The starting design was a 90-residue minibinder that laid its third strand alongside a strand of the target, a DUF91 domain-containing protein from Campylobacter, with its second helix resting against the same stretch. All structures and binding effects described here were computed, and none was measured.

Target sequence: MEQFIDENKRYNKILVCENKVKLTLGCNGREFYKILIDTKDTSKLKNEIARCDYVIATTDLEGIIIYVELKGGDLQKAFDQILNTHNFLNEKFSKRYIAIAYTGTPEASSILQRNTIRFKKRSFQRPFTSTKALMLKYDLETQEISK

Starting binder: MEEIFAILRKYDLTPLEIIDERAPGIRELTFRFSKRAPAAALENFFDDASEVLATYLKPGGDLRALMVWTPDGGSIITFIANNSGLPRRR

Backbone model:
């Protein structure tokens, strides 16, 4: 996991946007790394397994990790890629979150229900999802990620 | 760029430095602010400028926007627009 960190960048606010969807994280005084998992350097990836785009993690590498996907329309694939990334990282963060911004699908409700249960078994918090824009923040009082 | 400067004026922001770096398919805009710049104004500029820049992305392009503190208490806001035609893996 450390091999993907940009060591000199400690963010106070992060926005990423692609596929006409975006995610914003207000870090509210907590320092986070943005870690790019989807890299061109395939020599570090022995299998061609689809993974989520990146994670956002507290700089202590122990507190909070957020798995992020910006998807066009395949919400189930976003969850599958997050699971693949989680299995790949084998991390020990105290709180695990999912953040998916997508363009919408008629099956979203059933996909969300199934995957909330699926990921709760792996100690994830309830997923954050939104169409087009997902706005998250670190809450200083609770030390949690919220909308 | 005129839309971005209009947003700076909207929130009464005067950056100490603006750096505009261009490469094929990639543009990086960096704005440095003193510690006197109000945090709420910086966040509003960050959000509004990000929205404007996102409207210019081609399919497969991406935009990153990042805000960091500097050691003197100021802030740096960087926007990176990538329209290089190399889509992210799915």
């Amino acid at each position: 996991m450390e091999q993907f960190i940009d060591e000199n960048k400690r963010y106070n606010k992060i926005l990423v946007c692609e596929n006409k969807v975006k995610l914003t994280l207000g870090c509210n005084g907590r320092e986070f790394y943005k870690i790019l998992i989807d890299t061109k350097d395939t020599s570090k990836l022995k299998n061609e397994i689809a993974r989520c785009d990146y994670v956002i993690a507290t700089t202590d590498l122990e507190g909070i990790i957020i798995y992020v996907e910006l998807k066009g329309g395949d919400l189930q694939k976003a969850f599958d890629q997050i699971l693949n990334t989680h299995n790949f990282l084998n991390e020990k963060f105290s709180k695990r979150y999912i953040a998916i911004a997508y363009t919408g699908t008629p099956e979203a409700s059933s996909i969300l229900q199934r995957n909330t249960i699926r990921f709760k078994k792996r100690s994830f918090q309830r997923p954050f999802t939104s169409t087009k824009a997902l706005m998250l923040k670190y809450d200083l009082e609770t030390q949690e990620i919220s909308k | 760029m005129e839309e971005i400067f209009a947003i700076l004026r909207k929130y009464d922001l005067t950056p100490l430095e603006i750096i505009d770096e261009r490469a094929p398919g990639i543009r990086e805009l960096t704005f440095r602010f003193s510690k006197r710049a109000p945090a709420a104004a910086l966040e509003n500029f960050f959000d509004d400028a990000s929205e404007v820049l996102a409207t210019y992305l081609k399919p497969g392009g991406d935009l990153r926007a990042l805000m960091v503190w500097t050691p003197d208490g100021g802030s740096i806001i960087t926007f990176i627009a990538n329209n290089s035609g190399l889509p992210r893996r799915r």

Binder residues L63, A65 and M67 made backbone hydrogen bonds with target C17, L15, K13 and N12. From the helix, binder F46 and S50 covered target L15, while D47 and E51 formed salt bridges with target K13 and K22. Each round made one swap in the binder, working from the best design so far.

Round 1 tried R64L in the third strand, where the arginine sat near the like charge of target K34. The variant was inferior by the score. It had no dependable predicted pose, which suggested that simply removing the positive charge was not enough.

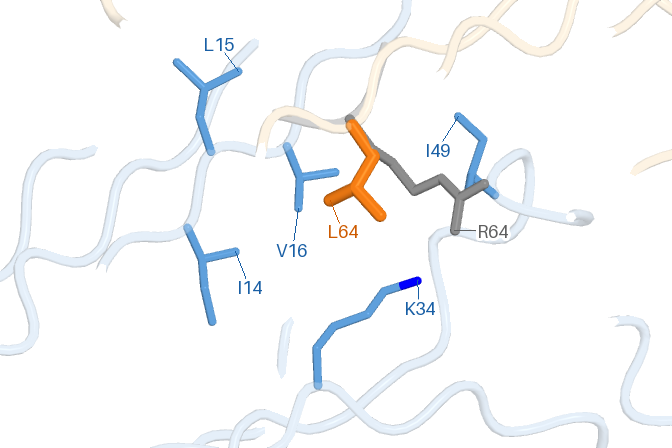
R64L near target V16 and K34, with the old side chain in gray, the new one in orange and target residues in blue. Throughout, dashed lines are the polar contacts of just the one model drawn; a bond that most other predictions lack is treated as absent in the text.

In round 2, F46Q replaced the helix phenylalanine that lay against target K13 and L15. By the score, this was inferior to the start, and the binder could not be placed with confidence. Glutamine was probably a poor substitute for a ring covering a leucine and the hydrocarbon stem of a lysine.

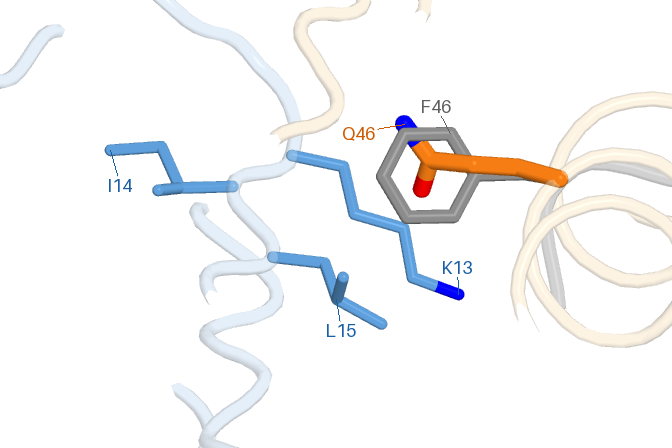
F46Q laid onto the earlier pose, with target K13, I14 and L15.

M67S came in round 3, at a strand residue that bonded to the backbone of target N12 and K13 and also leaned on K13. It proved inferior by the score, leaving the docking uncertain. Serine can make the same backbone bonds, so the likely loss was the packing of the longer side chain.

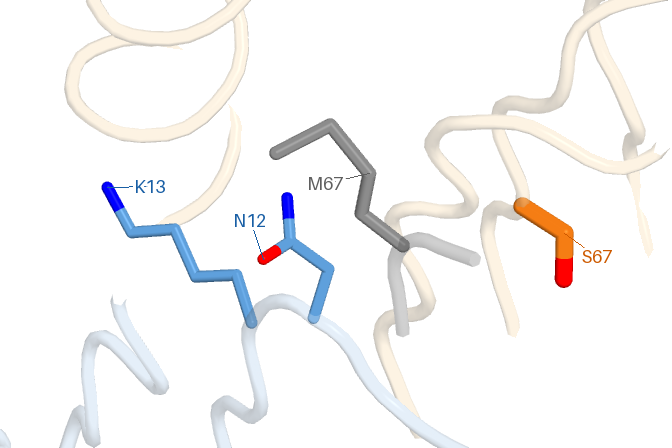
M67S laid onto the earlier pose, beside target N12 and K13.

Round 4 tested D62P at the start of the strand, where the aspartate grazed target C17 and E18. The score was essentially unchanged. Proline brushed target E18 and N19, the pose shifted, and binder E51 lost its salt bridge with target K22. The swap was not kept.

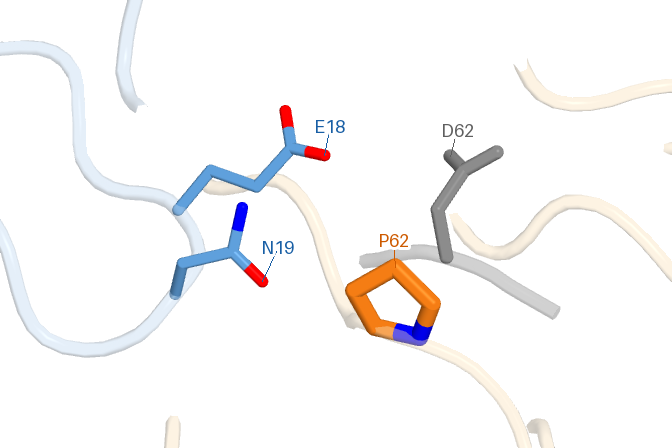
D62P near target E18 and N19, with the old binder laid onto the new pose.

Binder D47, the helix partner of target K13, was the subject of round 5, with D47W. The result was inferior by the score, and no reliable complex emerged. Giving up a salt bridge and having to fit a bulky ring could both have contributed.

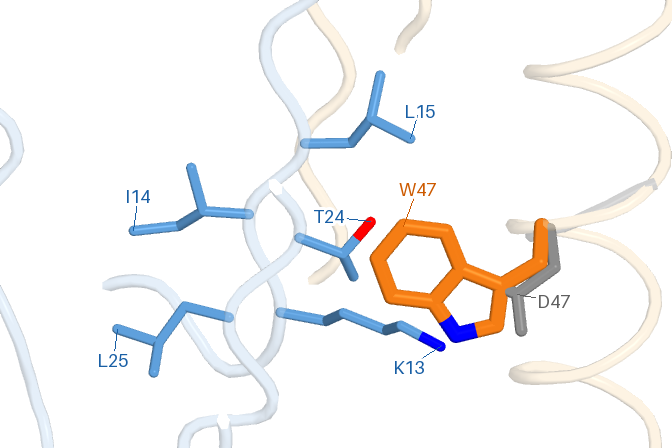
D47W laid onto the earlier pose, among target K13, L15, T24 and L25.

Round 6 returned to the arginine beside target K34 with R64W. The score ranked it inferior to the start. Its placement was uncertain, and a large aromatic group seemed no more suited to this charged neighborhood than leucine.

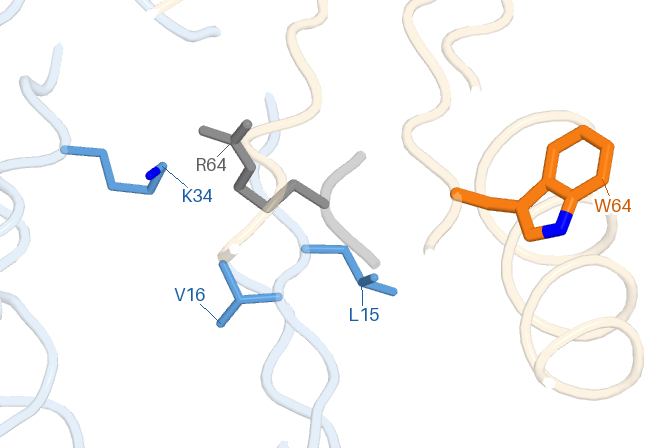
R64W laid onto the earlier pose, with target L15, V16 and K34.

In round 7, A65F changed a strand alanine that both touched target L15 and paired with its backbone. This design was inferior by the score and gave no trustworthy pose. With binder F46, S50 and L63 already gathered around that leucine, there was probably no room for another ring.

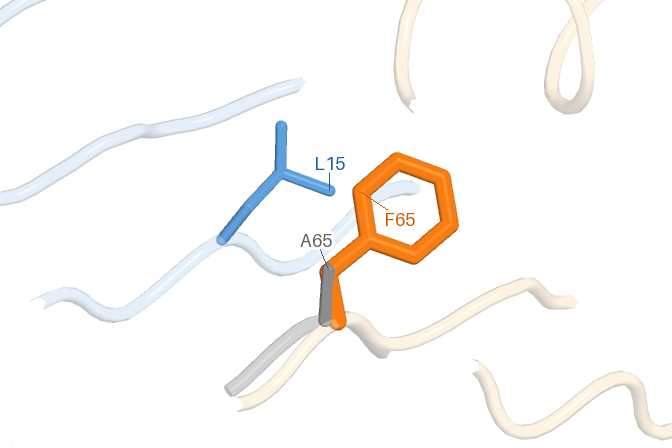
A65F laid onto the earlier pose, next to target L15.

R64P, in round 8, put proline in place of the arginine near target K34. It came out inferior by the score, without a convincing docked structure. Proline lacks a backbone NH and restricts the chain's shape, so it may have distorted the strand between binder L63 and A65, which both paired with the target.

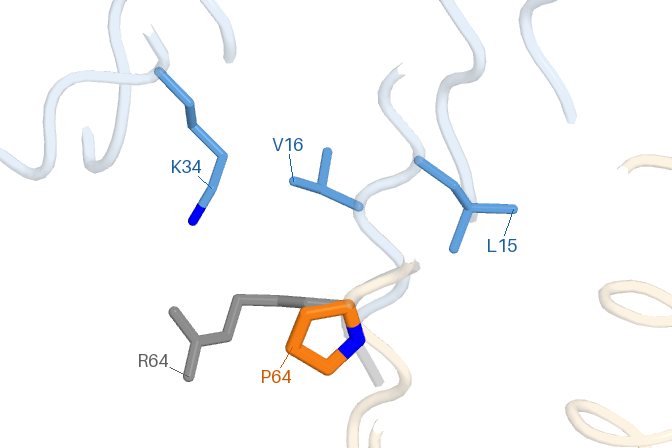
R64P with target L15, V16 and K34.

Round 9 made F46E, at the ring covering target K13 and L15. The variant was inferior by the score, and its binding mode was unresolved. Although glutamate could in principle pair with the lysine, both polar replacements had now lost ground, pointing to a need for nonpolar cover here.

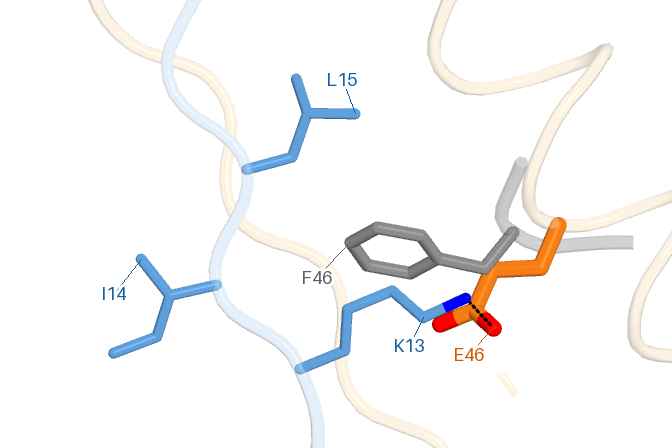
F46E with target K13, I14 and L15.

For round 10, E43R reversed the charge of a helix residue in only glancing contact with target K13. The reversal was inferior by the score. No firm pose was available to explain it, but an arginine near that lysine plausibly turned attraction into repulsion.

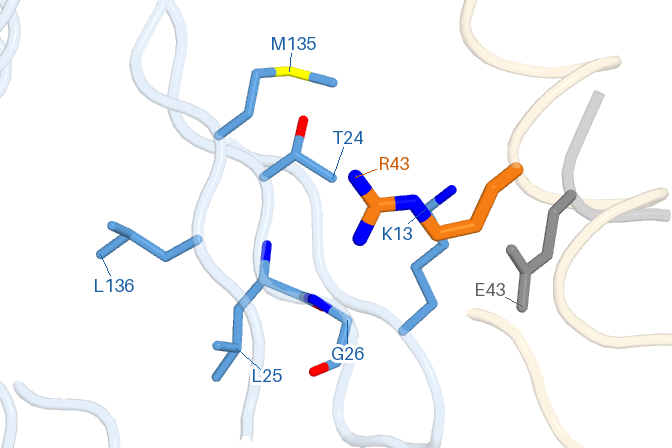
E43R laid onto the earlier pose, with target residues including K13, T24 and M135.

Round 11 tried G61R in the loop before the strand, where glycine skimmed target C17, E18 and N19. It scored about level with the start and was set aside. Arginine made the same faint contacts, and although binder R88 gained packing against target D53, that brought no evident benefit.

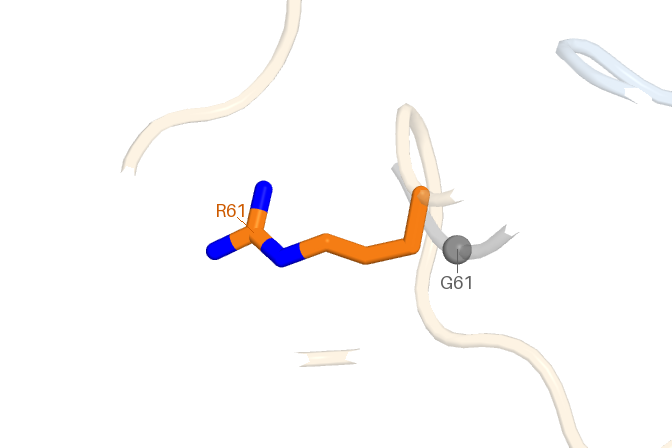
G61R, with no target residue close enough to be drawn.

In round 12, S50Y enlarged a helix serine that rested on target L15. The score hardly moved, so the start remained the best design so far. The binder took a different pose, with tyrosine against target C17 and hydrogen bonded to the backbone of N19 and K20. The new contacts apparently amounted to an alternative fit of similar quality.

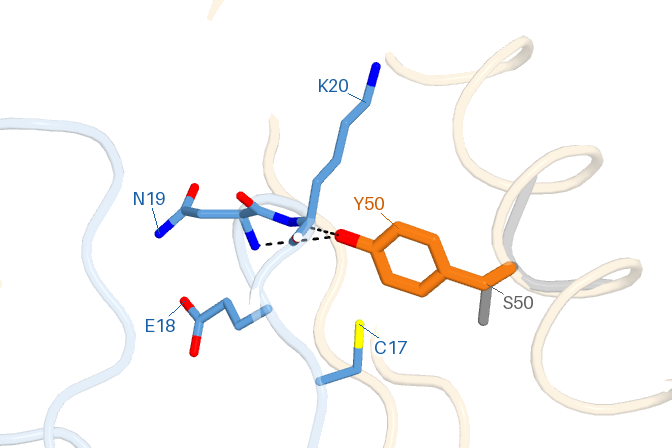
S50Y with target C17, E18, N19 and K20, the old binder laid onto the new pose.

Round 13 made R64E, reversing the charge that faced target K34. This was superior by the score and became the best design so far. Glutamate formed a salt bridge with K34 where two positive groups had been neighbors. Since leucine, tryptophan and proline had also removed the arginine without helping, the gain most likely came from supplying the opposite charge.

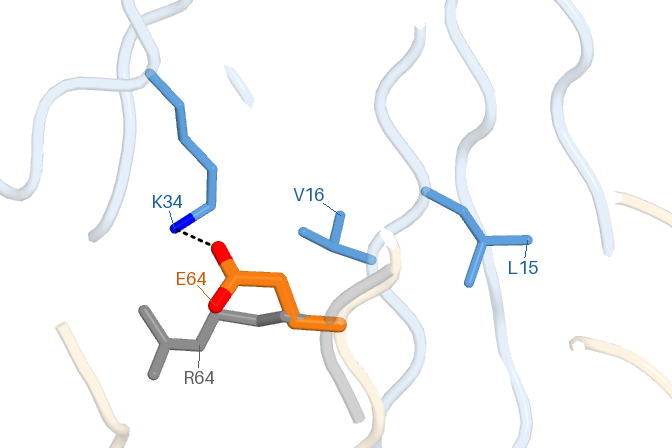
R64E with target L15, V16 and K34.

With E64 in place, round 14 tested R90E at the binder's C-terminus, where arginine lightly touched target L36. By the score it was inferior, and it was dropped. The glutamate found no lasting partner, while binder D62 was no longer close to the like charge of target E18. Those changes did not readily explain the loss.

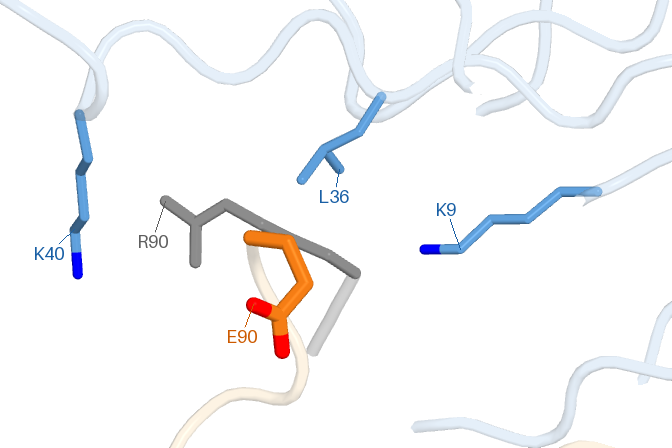
R90E with target K9, L36 and K40.

Round 15 added V68Q to the E64 design, at a strand valine that sat against target R10 and Y11. The variant was far superior by the score and was carried forward. Glutamine kept the contact with Y11 and hydrogen bonded to the backbone of target N8, and binder L66 gained packing against target K34. The longer, polar side chain probably anchored this end of the strand to a target loop in a way valine could not.

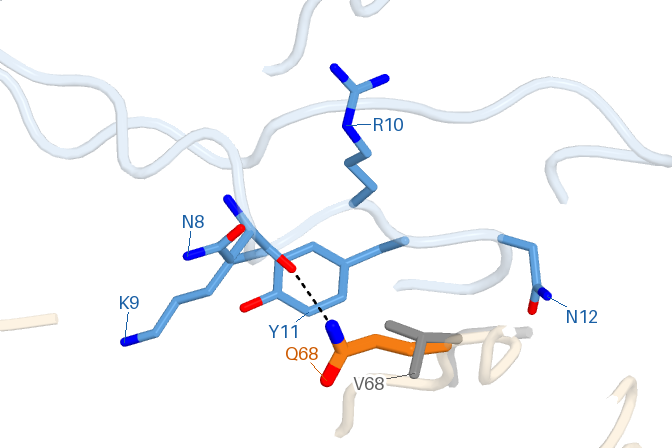
V68Q with target N8, K9, R10, Y11 and N12.

In round 16, W69S shrank the neighboring tryptophan, which lay on target N12 and G29. It was roughly tied by the score with the best design so far, and tryptophan stayed. Serine made a hydrogen bond to N12, which may have offset the lost packing.

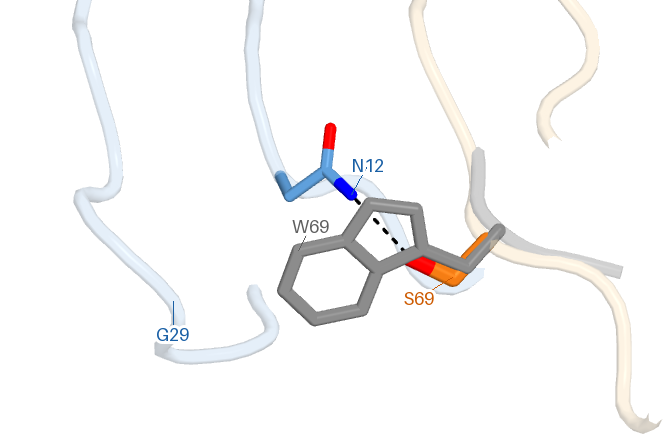
W69S with target N12 and G29.

Round 17 tried D62Y, at an aspartate that by then pressed against target E18. The score placed it superior to the best design so far, and it was kept. Tyrosine also lay against E18, while binder E64 gained packing with target K34 and Y54 and a hydrogen bond to Y54. Removing an acid next to a glutamate may have helped, but proline had done that without benefit, albeit in the starting design. The ring's packing and the closer seating of E64 therefore probably mattered too.

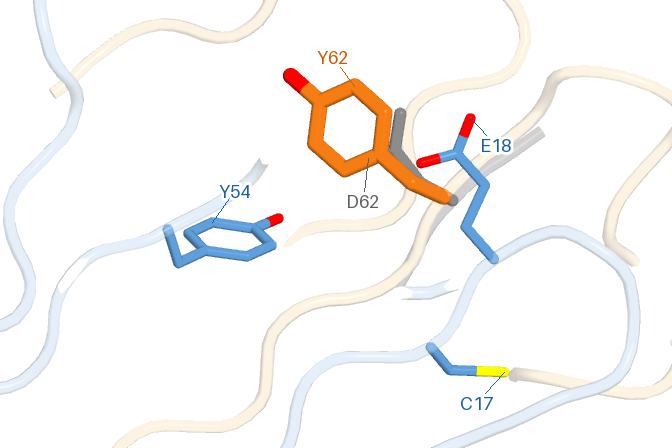
D62Y with target C17, E18 and Y54.

The best design overall combined D62Y, R64E and V68Q. It was far superior to the start by the score, and its interface was predicted with confidence.

Final binder: MEEIFAILRKYDLTPLEIIDERAPGIRELTFRFSKRAPAAALENFFDDASEVLATYLKPGGYLEALMQWTPDGGSIITFIANNSGLPRRR

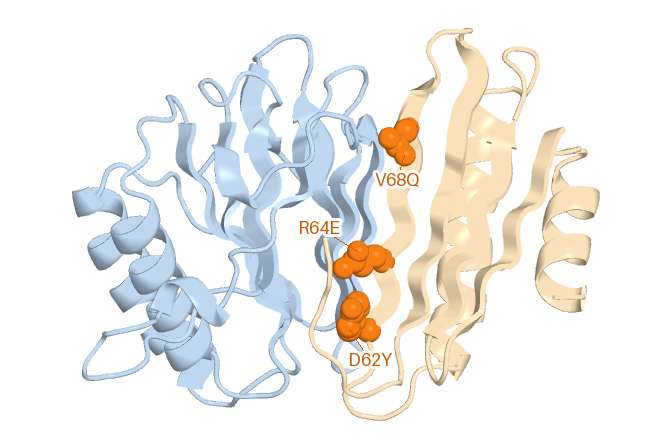
The whole final complex, with the target in pale blue, the binder in pale orange and the side chains that differ from the start as orange spheres.

For this target, the predictions favored a binder strand paired with the backbone from target N12 to C17, through binder L63, A65 and M67. They favored a small side chain at binder position 65, a long nonpolar one at 67, and hydrophobic cover from F46 over target K13 and L15. Binder L66, which was never varied, added packing against target Y11, I14 and K34.

Around that core, the preferred binder had acids at 43 and 47 for target K13, a glutamate at 64 for target K34 and Y54, a glutamine at 68 reaching the backbone of target N8, and a tyrosine at 62 against target E18. In the binder's tail, R88 formed a salt bridge with that same E18, and arginine was preferred to glutamate at 90. Binder positions 50, 61 and 69 each tolerated the one swap tried. The predictions argued against polar residues at 46, bulky rings at 47 or 65, trimming 67 to serine, hydrophobic residues or proline at 64, and positive charges facing target K13 or K34.